Student: The target is a type II toxin-antitoxin system death-on-curing family toxin from Gammaproteobacteria.

Target sequence: MGNQDGLNDVFLIAAKYAMAIGTAHAFSDANKRTGLAVCLEYLSLNDFEIERDNEKLADAMVDLVLGELPEEWFADILYALWLEEQKTS

Starting minibinder: DDDDEEEEEEEEYYAVVRAVIDVLMDIGSGNPEVRKQLRAAAKEFEKRAKSVETDSDGFIEAIVDEAFEIFRKFKKQ

Co-folded model of the target and the binder:
């Protein structure tokens, strides 16, 4: 029974992985890059390819690890970016 | 001063490596074969992390790449 709830879980889980790695310790830009990389690779594993070089993602990742952006909103950003890339493919 | 900063950077590095491995283990937790191979690989990753001297970011990137090669290998099943 795959449905919209399952899809939302994938993007939310990806956001949680980004958060977990991005906030692992007091950290450098490398932690944020690594967290985002794992997040995007997880989405790719689930057939949701998103372009890694995206300023909107980089900015959102900063806000996510600072606690200024909820994980659910980061997941919505991921999904919106994936949808945009479908239009150009 | 430099000694203190160097020790804190090493602790940050190991914390990041551990966080990455924990996330990768969670991703692979739903498949027994993936969990088995990743657990074995994780032990090697932690050993190698202690021996890496010059390219910590490249090493973490390699860990992620190796883990996702395992994940993709078993996804087709």
């Amino acid at each position: 029974m795959g449905n919209q709830d399952g899809l939302n879980d994938v993007f939310l889980i990806a956001a949680k992985y980004a958060m977990a790695i991005g906030t692992a310790h007091a950290f450098s830009d490398a932690n944020k890059r690594t967290g985002l990389a794992v997040c995007l690779e997880y989405l790719s594993l689930n057939d949701f390819e998103i372009e890694r070089d995206n300023e909107k993602l980089a900015d959102a990742m900063v806000d996510l690890v600072l606690g200024e952006l909820p994980e659910e909103w980061f997941a919505d950003i991921l999904y919106a970016l994936w949808l945009e890339e479908q239009k150009t493919s | 001063d430099d000694d203190d900063e160097e020790e804190e950077e090493e602790e940050e590095y190991y914390a990041v490596v551990r966080a990455v491995i924990d996330v990768l283990m969670d991703i692979g937790s739903g498949n027994p074969e993936v969990r088995k191979q990743l657990r074995a690989a994780a032990k090697e990753f932690e050993k190698r992390a202690k021996s890496v001297e010059t390219d910590s970011d490249g090493f973490i990137e390699a860990i992620v790449d190796e883990a996702f090669e395992i994940f993709r290998k078993f996804k087709k099943q």

All structures and outcomes here are computed predictions, with no binding measurements behind them.

After V23→Y/V64→H, how well does this binder bind?

Tutor: Probably far less well than before. The binder's V23, on helix 1, rests against target Y17 and I21, while its V64, on helix 3, meets target V38. The mutant has no reliable pose, so its contacts are unknown. One or both rings may be too bulky for spaces that suit valine. The starting sequence remains the working design.

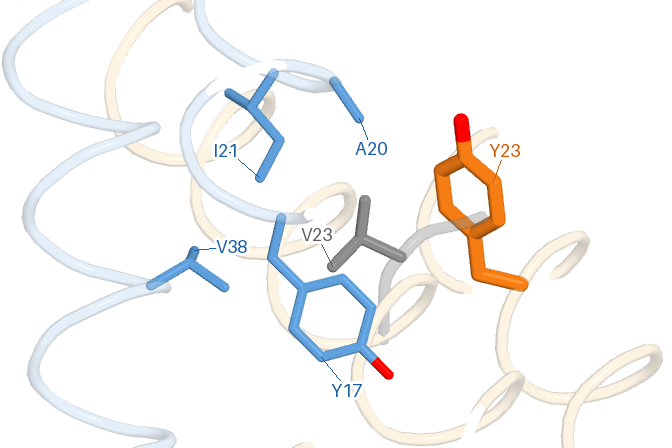
V23→Y overlaid on the earlier pose, with the old side chain gray, the new one orange and target Y17, A20, I21 and V38 blue. The close-ups each come from a single predicted structure, whose polar contacts are dashed; the description keeps to bonds found in a majority of the models.

Student: Judge the I27→V/F68→L mutant: does binding to the target drop?

Tutor: Yes, predicted binding drops sharply, and neither change is kept. On helix 1, binder I27 touches target Y17 and Y42; on helix 3, binder F68 lies across target V38, E41 and Y42. The mutant cannot be placed with confidence. Both replacements are hydrophobic but smaller, which suggests that size or shape matters in at least one position.

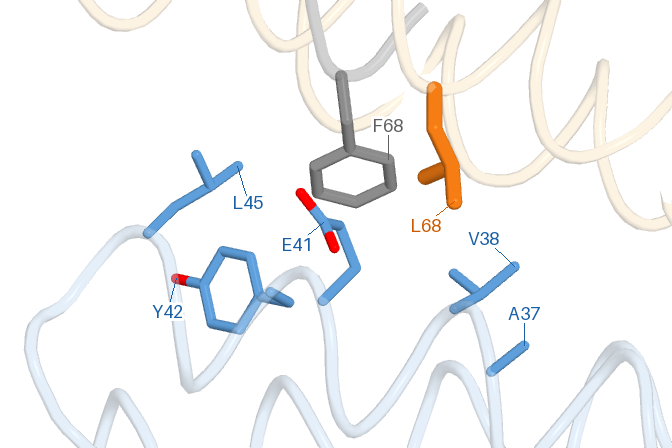
F68→L beside target A37, V38, E41, Y42 and L45.

Student: Is D57→T/F68→N expected to keep, gain or lose binding?

Tutor: It is likely to lose a great deal, so the working design stands. Binder D57, on helix 3, forms a salt bridge with target R33, which neutral threonine cannot reproduce. Asparagine puts a small polar amide where the F68 ring covers target V38 and Y42. No dependable pose emerges, and either change could be responsible.

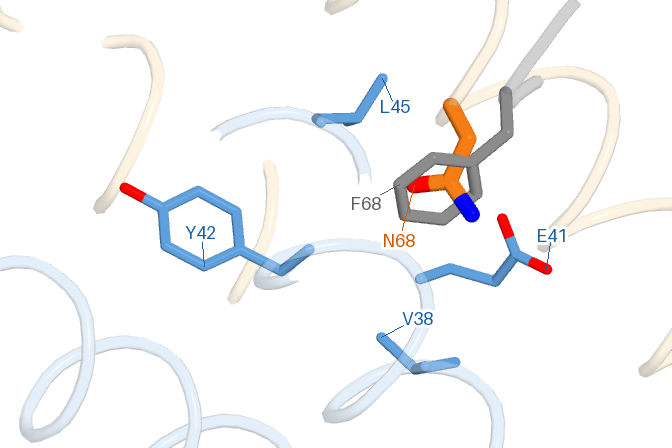
F68→N with target V38, E41, Y42 and L45.

Student: Does D26→W/F68→V/F71→Y/K75→T improve complementarity at the interface?

Tutor: No, modelled binding worsens greatly, and the mutant is set aside. Binder D26, on helix 1, hydrogen-bonds to target Y17. On helix 3, F71 touches target L45, while K75 hydrogen-bonds to that residue's backbone and pairs with target D47. Threonine lacks lysine's reach and charge, and valine removes the ring at 68. With the new pose uncertain, the damage cannot be assigned to any single change.

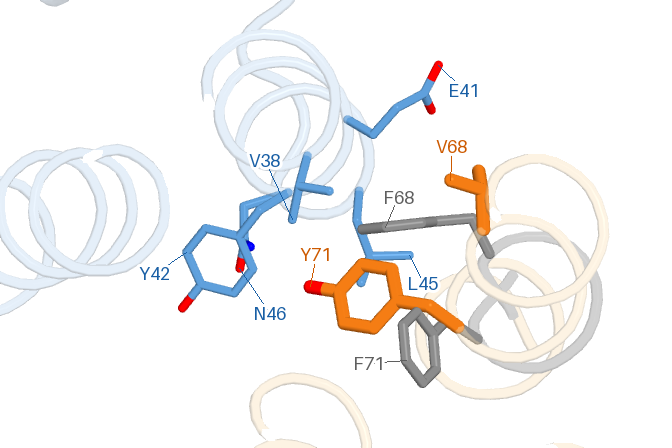
F68→V/F71→Y overlaid on the earlier pose, with target V38, E41, Y42, L45 and N46.

Student: Evaluate I27→V/V64→I: better binder, worse binder, or equivalent?

Tutor: A much worse binder, by prediction, so both changes are dropped. Binder position 27 loses a carbon where it meets target Y17 and Y42, and position 64 gains one where it meets target V38. Though conservative, the pair leaves no trustworthy pose. The fit may be tight enough that small differences in volume matter.

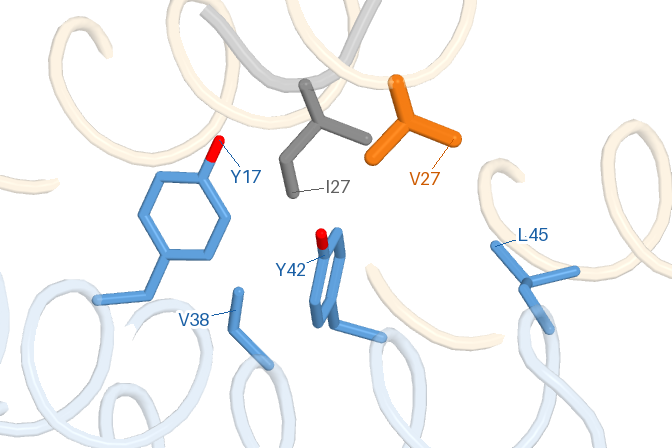
I27→V near target Y17, V38, Y42 and L45.

Student: After V16→L/V20→T, how well does the binder bind?

Tutor: Probably better than before. Both positions are on helix 1. Binder V16 touches only target N31, whereas the longer leucine also reaches A30 and T34. Threonine at 20, similar in shape to valine, keeps the contact with target I21 and adds T34. The wider coverage plausibly explains the gain, though neither change is tested alone. This mutant becomes the working design.

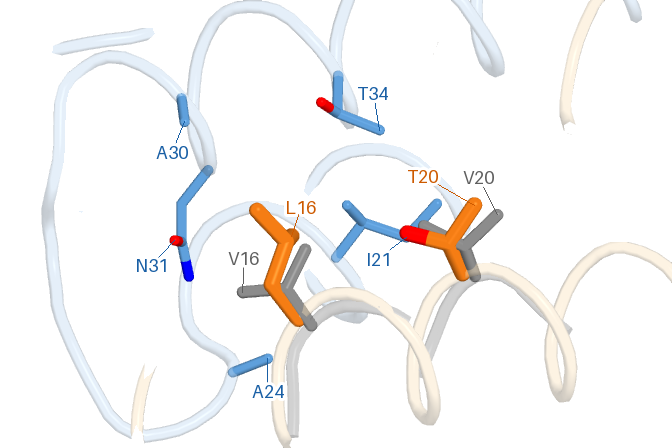
V16→L/V20→T with target I21, A24, A30, N31 and T34.

Student: Judge D1→S/Y13→F/R18→E/E69→A: does binding drop?

Tutor: No, it is predicted to climb, and all four changes carry forward. Binder position 1 is in a loop, 13 and 18 are on helix 1, and 69 is on helix 3. None touches the target consistently before or after, so the contacts do not explain the gain. An effect on the binder's own fold is possible.

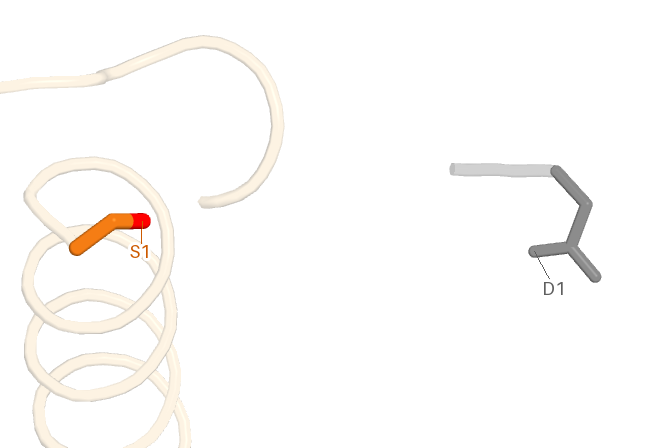
D1→S, with the old binder overlaid on the new pose and no target residue near enough to draw.

Student: Should I expect V23→H/F71→N to keep, gain or lose binding?

Tutor: Expect a large loss, which leaves the working design as it is. Binder V23 sits against target Y17 and I21, and binder F71 against target L45. The mutant has no convincing placement. Both replacements are more polar, and these largely nonpolar partners probably offer little compensation for the water they would have to shed.

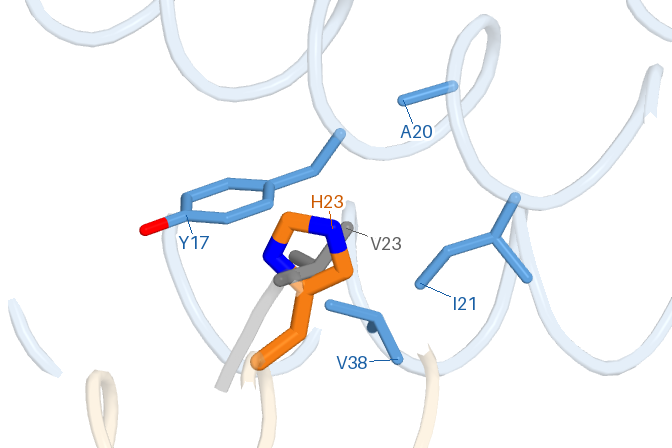
V23→H beside target Y17, A20, I21 and V38.

Student: Does E12→L/I27→K improve the fit to the target?

Tutor: No, predicted binding worsens severely, and neither change stays. Binder E12, on helix 1, lies against target H25 and A26, and leucine removes its charge. Lysine introduces a charge where binder I27 meets target Y17 and Y42. Burying that charge could be costly, but the new pose is unresolved and E12→L may also contribute.

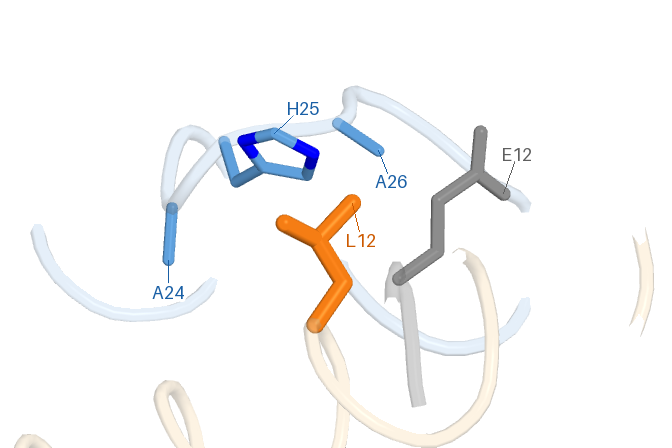
E12→L overlaid on the earlier pose, with target A24, H25 and A26.

Student: Evaluate E7→R/I60→M: better, worse, or equivalent?

Tutor: A better binder in the prediction, and the new working design. Binder position 7, on helix 1, has no lasting target contact with either side chain. Position 60, on helix 3, touches target T34 both as isoleucine and as methionine. Flexible methionine may settle there more comfortably, but the unchanged contacts reveal neither the reason nor which change helps.

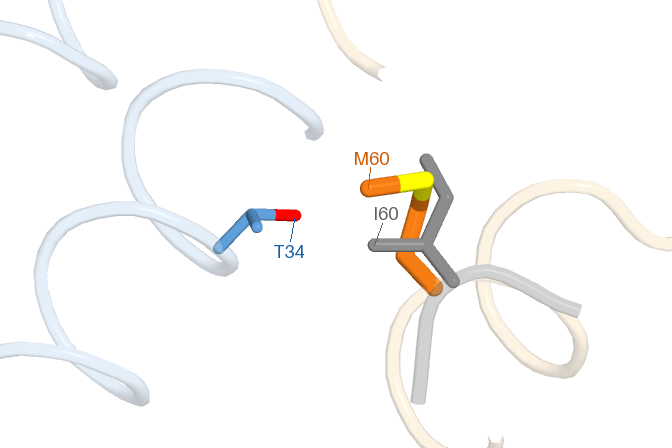
I60→M next to target T34.

Student: After I63→F/K76→R, how well does it bind?

Tutor: Probably less well than before, so these changes are left behind. Both sit on binder helix 3, and neither position steadily contacts the target in either design. The larger phenylalanine might disturb the binder's own packing, but the interface contacts offer no explanation.

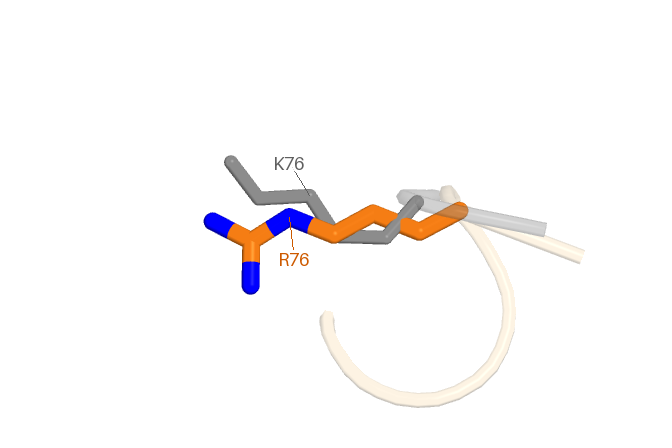
K76→R, with no target residue close enough to show.

Student: Judge K36→R/F71→L: does binding drop?

Tutor: No, predicted binding holds about steady. Binder position 36, on helix 2, stays positive and makes no regular target contact either way. Leucine at 71 touches target L45 just as phenylalanine does, suggesting that an aromatic ring is not essential there. With no clear gain, the working design retains K36 and F71.

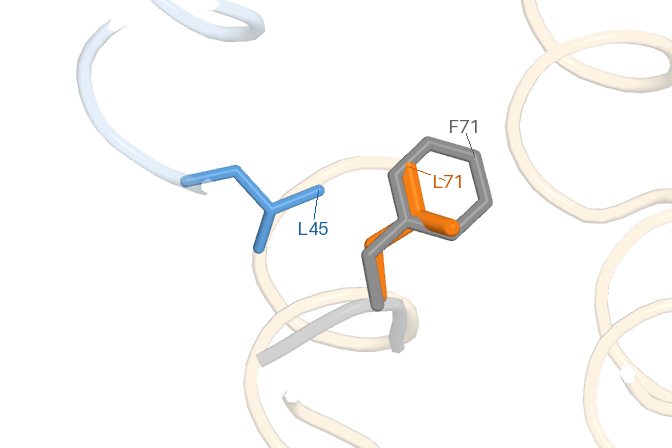
F71→L beside target L45.

Student: Is M60→S/F71→V likely to keep, gain or lose binding?

Tutor: It is likely to lose heavily, and is not adopted. Binder S60 still touches target T34 and even adds a hydrogen bond to it, while V71 still meets target L45. However, binder T20 loses its contact with T34. Both new side chains are smaller, so the hydrogen bond may fail to make up for reduced nonpolar packing.

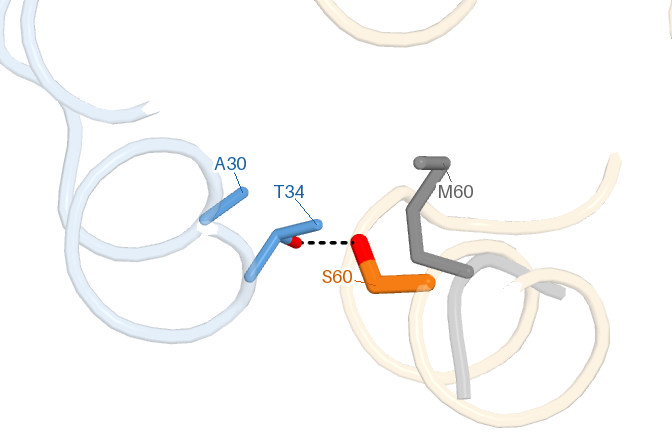
M60→S with target A30 and T34.

Student: Does L16→M/F68→W improve complementarity?

Tutor: No, computed binding is far worse, so L16 and F68 stay. Methionine at 16 keeps target A30 and N31 but loses T34. In the working design F68 touches target V38, E41, Y42 and L45; tryptophan retains only E41 and L45. Binder R72 also loses its salt bridge to target E41. The larger ring may not seat in the same place, although its effect cannot be separated from methionine's.

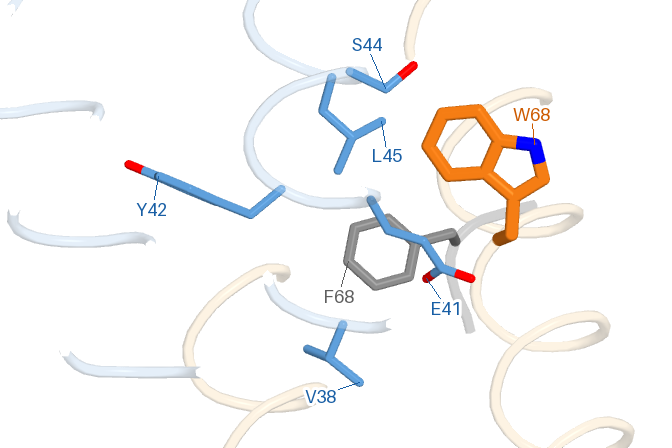
F68→W among target V38, E41, Y42, S44 and L45.

Student: Evaluate T20→R/R72→L: better, worse, or equivalent?

Tutor: A far worse binder is predicted, and the working design is unchanged. Binder T20 fits against target I21 and T34, probably a cramped site for a long, charged arginine. On helix 3, binder R72 makes a salt bridge with target E41 and a hydrogen bond to S44, neither possible for a leucine side chain. The mutant's position on the target is uncertain, so both explanations are inferences.

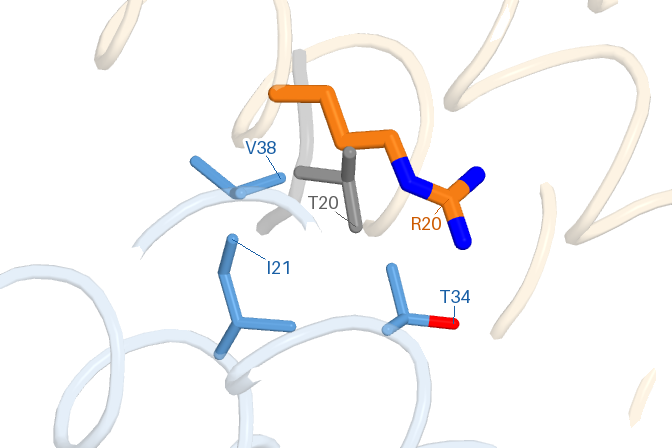
T20→R overlaid on the earlier pose, with target I21, T34 and V38.

Student: After I27→L/F71→H, how well does the binder bind?

Tutor: Probably much less well, so neither change is retained. Binder L27 still meets target Y17 and Y42, and H71 still meets target L45. Elsewhere, though, binder D26 stops packing against target Y17, and binder M60 against target T34. Different branching at 27 or greater polarity at 71 may shift how the helices sit.

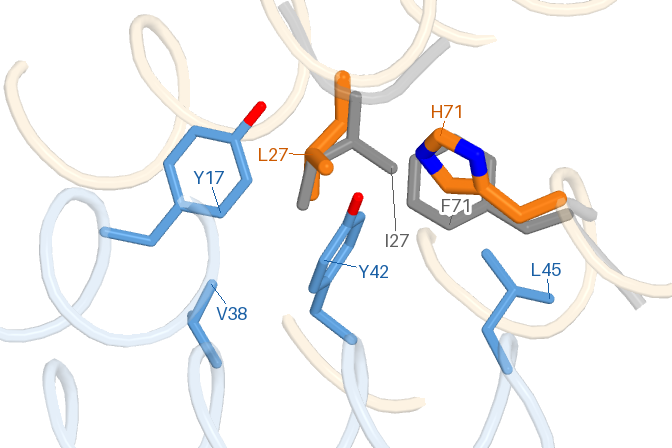
I27→L/F71→H with target Y17, V38, Y42 and L45.

Student: Judge V23→A/M60→I: does binding drop?

Tutor: Yes, it is expected to drop, and the mutant is passed over. Alanine at 23 keeps target Y17 and I21, and isoleucine at 60 keeps target T34, but binder T20 loses touch with I21. Alanine may underfill its site, and returning to isoleucine may undo some of the earlier gain; their shares are unknown.

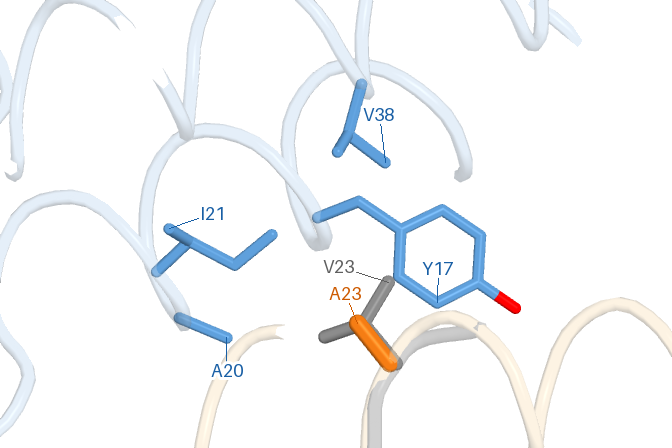
V23→A near target Y17, A20, I21 and V38.

Student: Which design comes out best overall?

Tutor: The working design carrying D1→S/E7→R/Y13→F/V16→L/R18→E/V20→T/I60→M/E69→A. It is predicted to bind far better than the start, and its interface is modelled with confidence.

Final sequence: SDDDEEREEEEEFYALVEATIDVLMDIGSGNPEVRKQLRAAAKEFEKRAKSVETDSDGFMEAIVDEAFAIFRKFKKQ

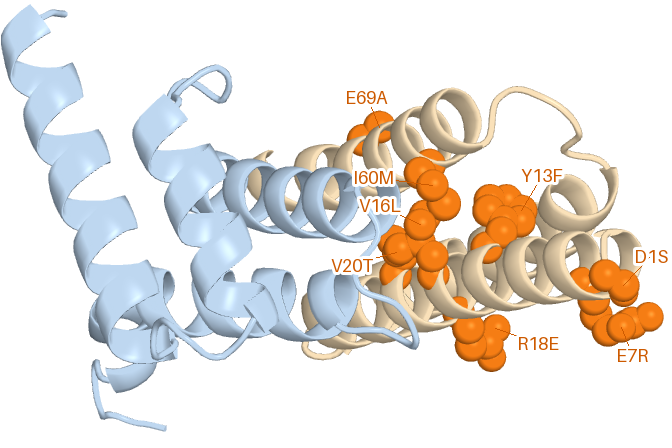
The whole final complex, with the target pale blue, the binder pale orange and side chains that differ from the start as orange spheres.

Student: What does this target want from a binder?

Tutor: The predictions favor closely fitted, mostly nonpolar side chains on helices 1 and 3. On binder helix 1, that means leucine at 16 against target A30, N31 and T34, compact threonine at 20 against I21 and T34, valine at 23 against Y17 and I21, and isoleucine at 27 against Y17 and Y42. On binder helix 3, they favor methionine at 60 against target T34, valine at 64 against V38, and phenylalanine at 68 across V38, E41, Y42 and L45. Position 71 seems to need a sizeable hydrophobic partner for target L45, either phenylalanine or leucine.

Around that core, the favored design keeps polar links: binder D26 to target Y17, D57 to target R33, R72 to target E41 and S44, and K75 to target D47 and the L45 backbone.

The predictions argue against replacing F68 or I27, even conservatively, putting bulky or charged residues at 20, 23 or 64, making 60 or 71 small or polar, and removing the salt bridges. Because every mutant combines changes, these preferences are inferred from combinations, with the most support where different mutants agree, as at 27 and 68.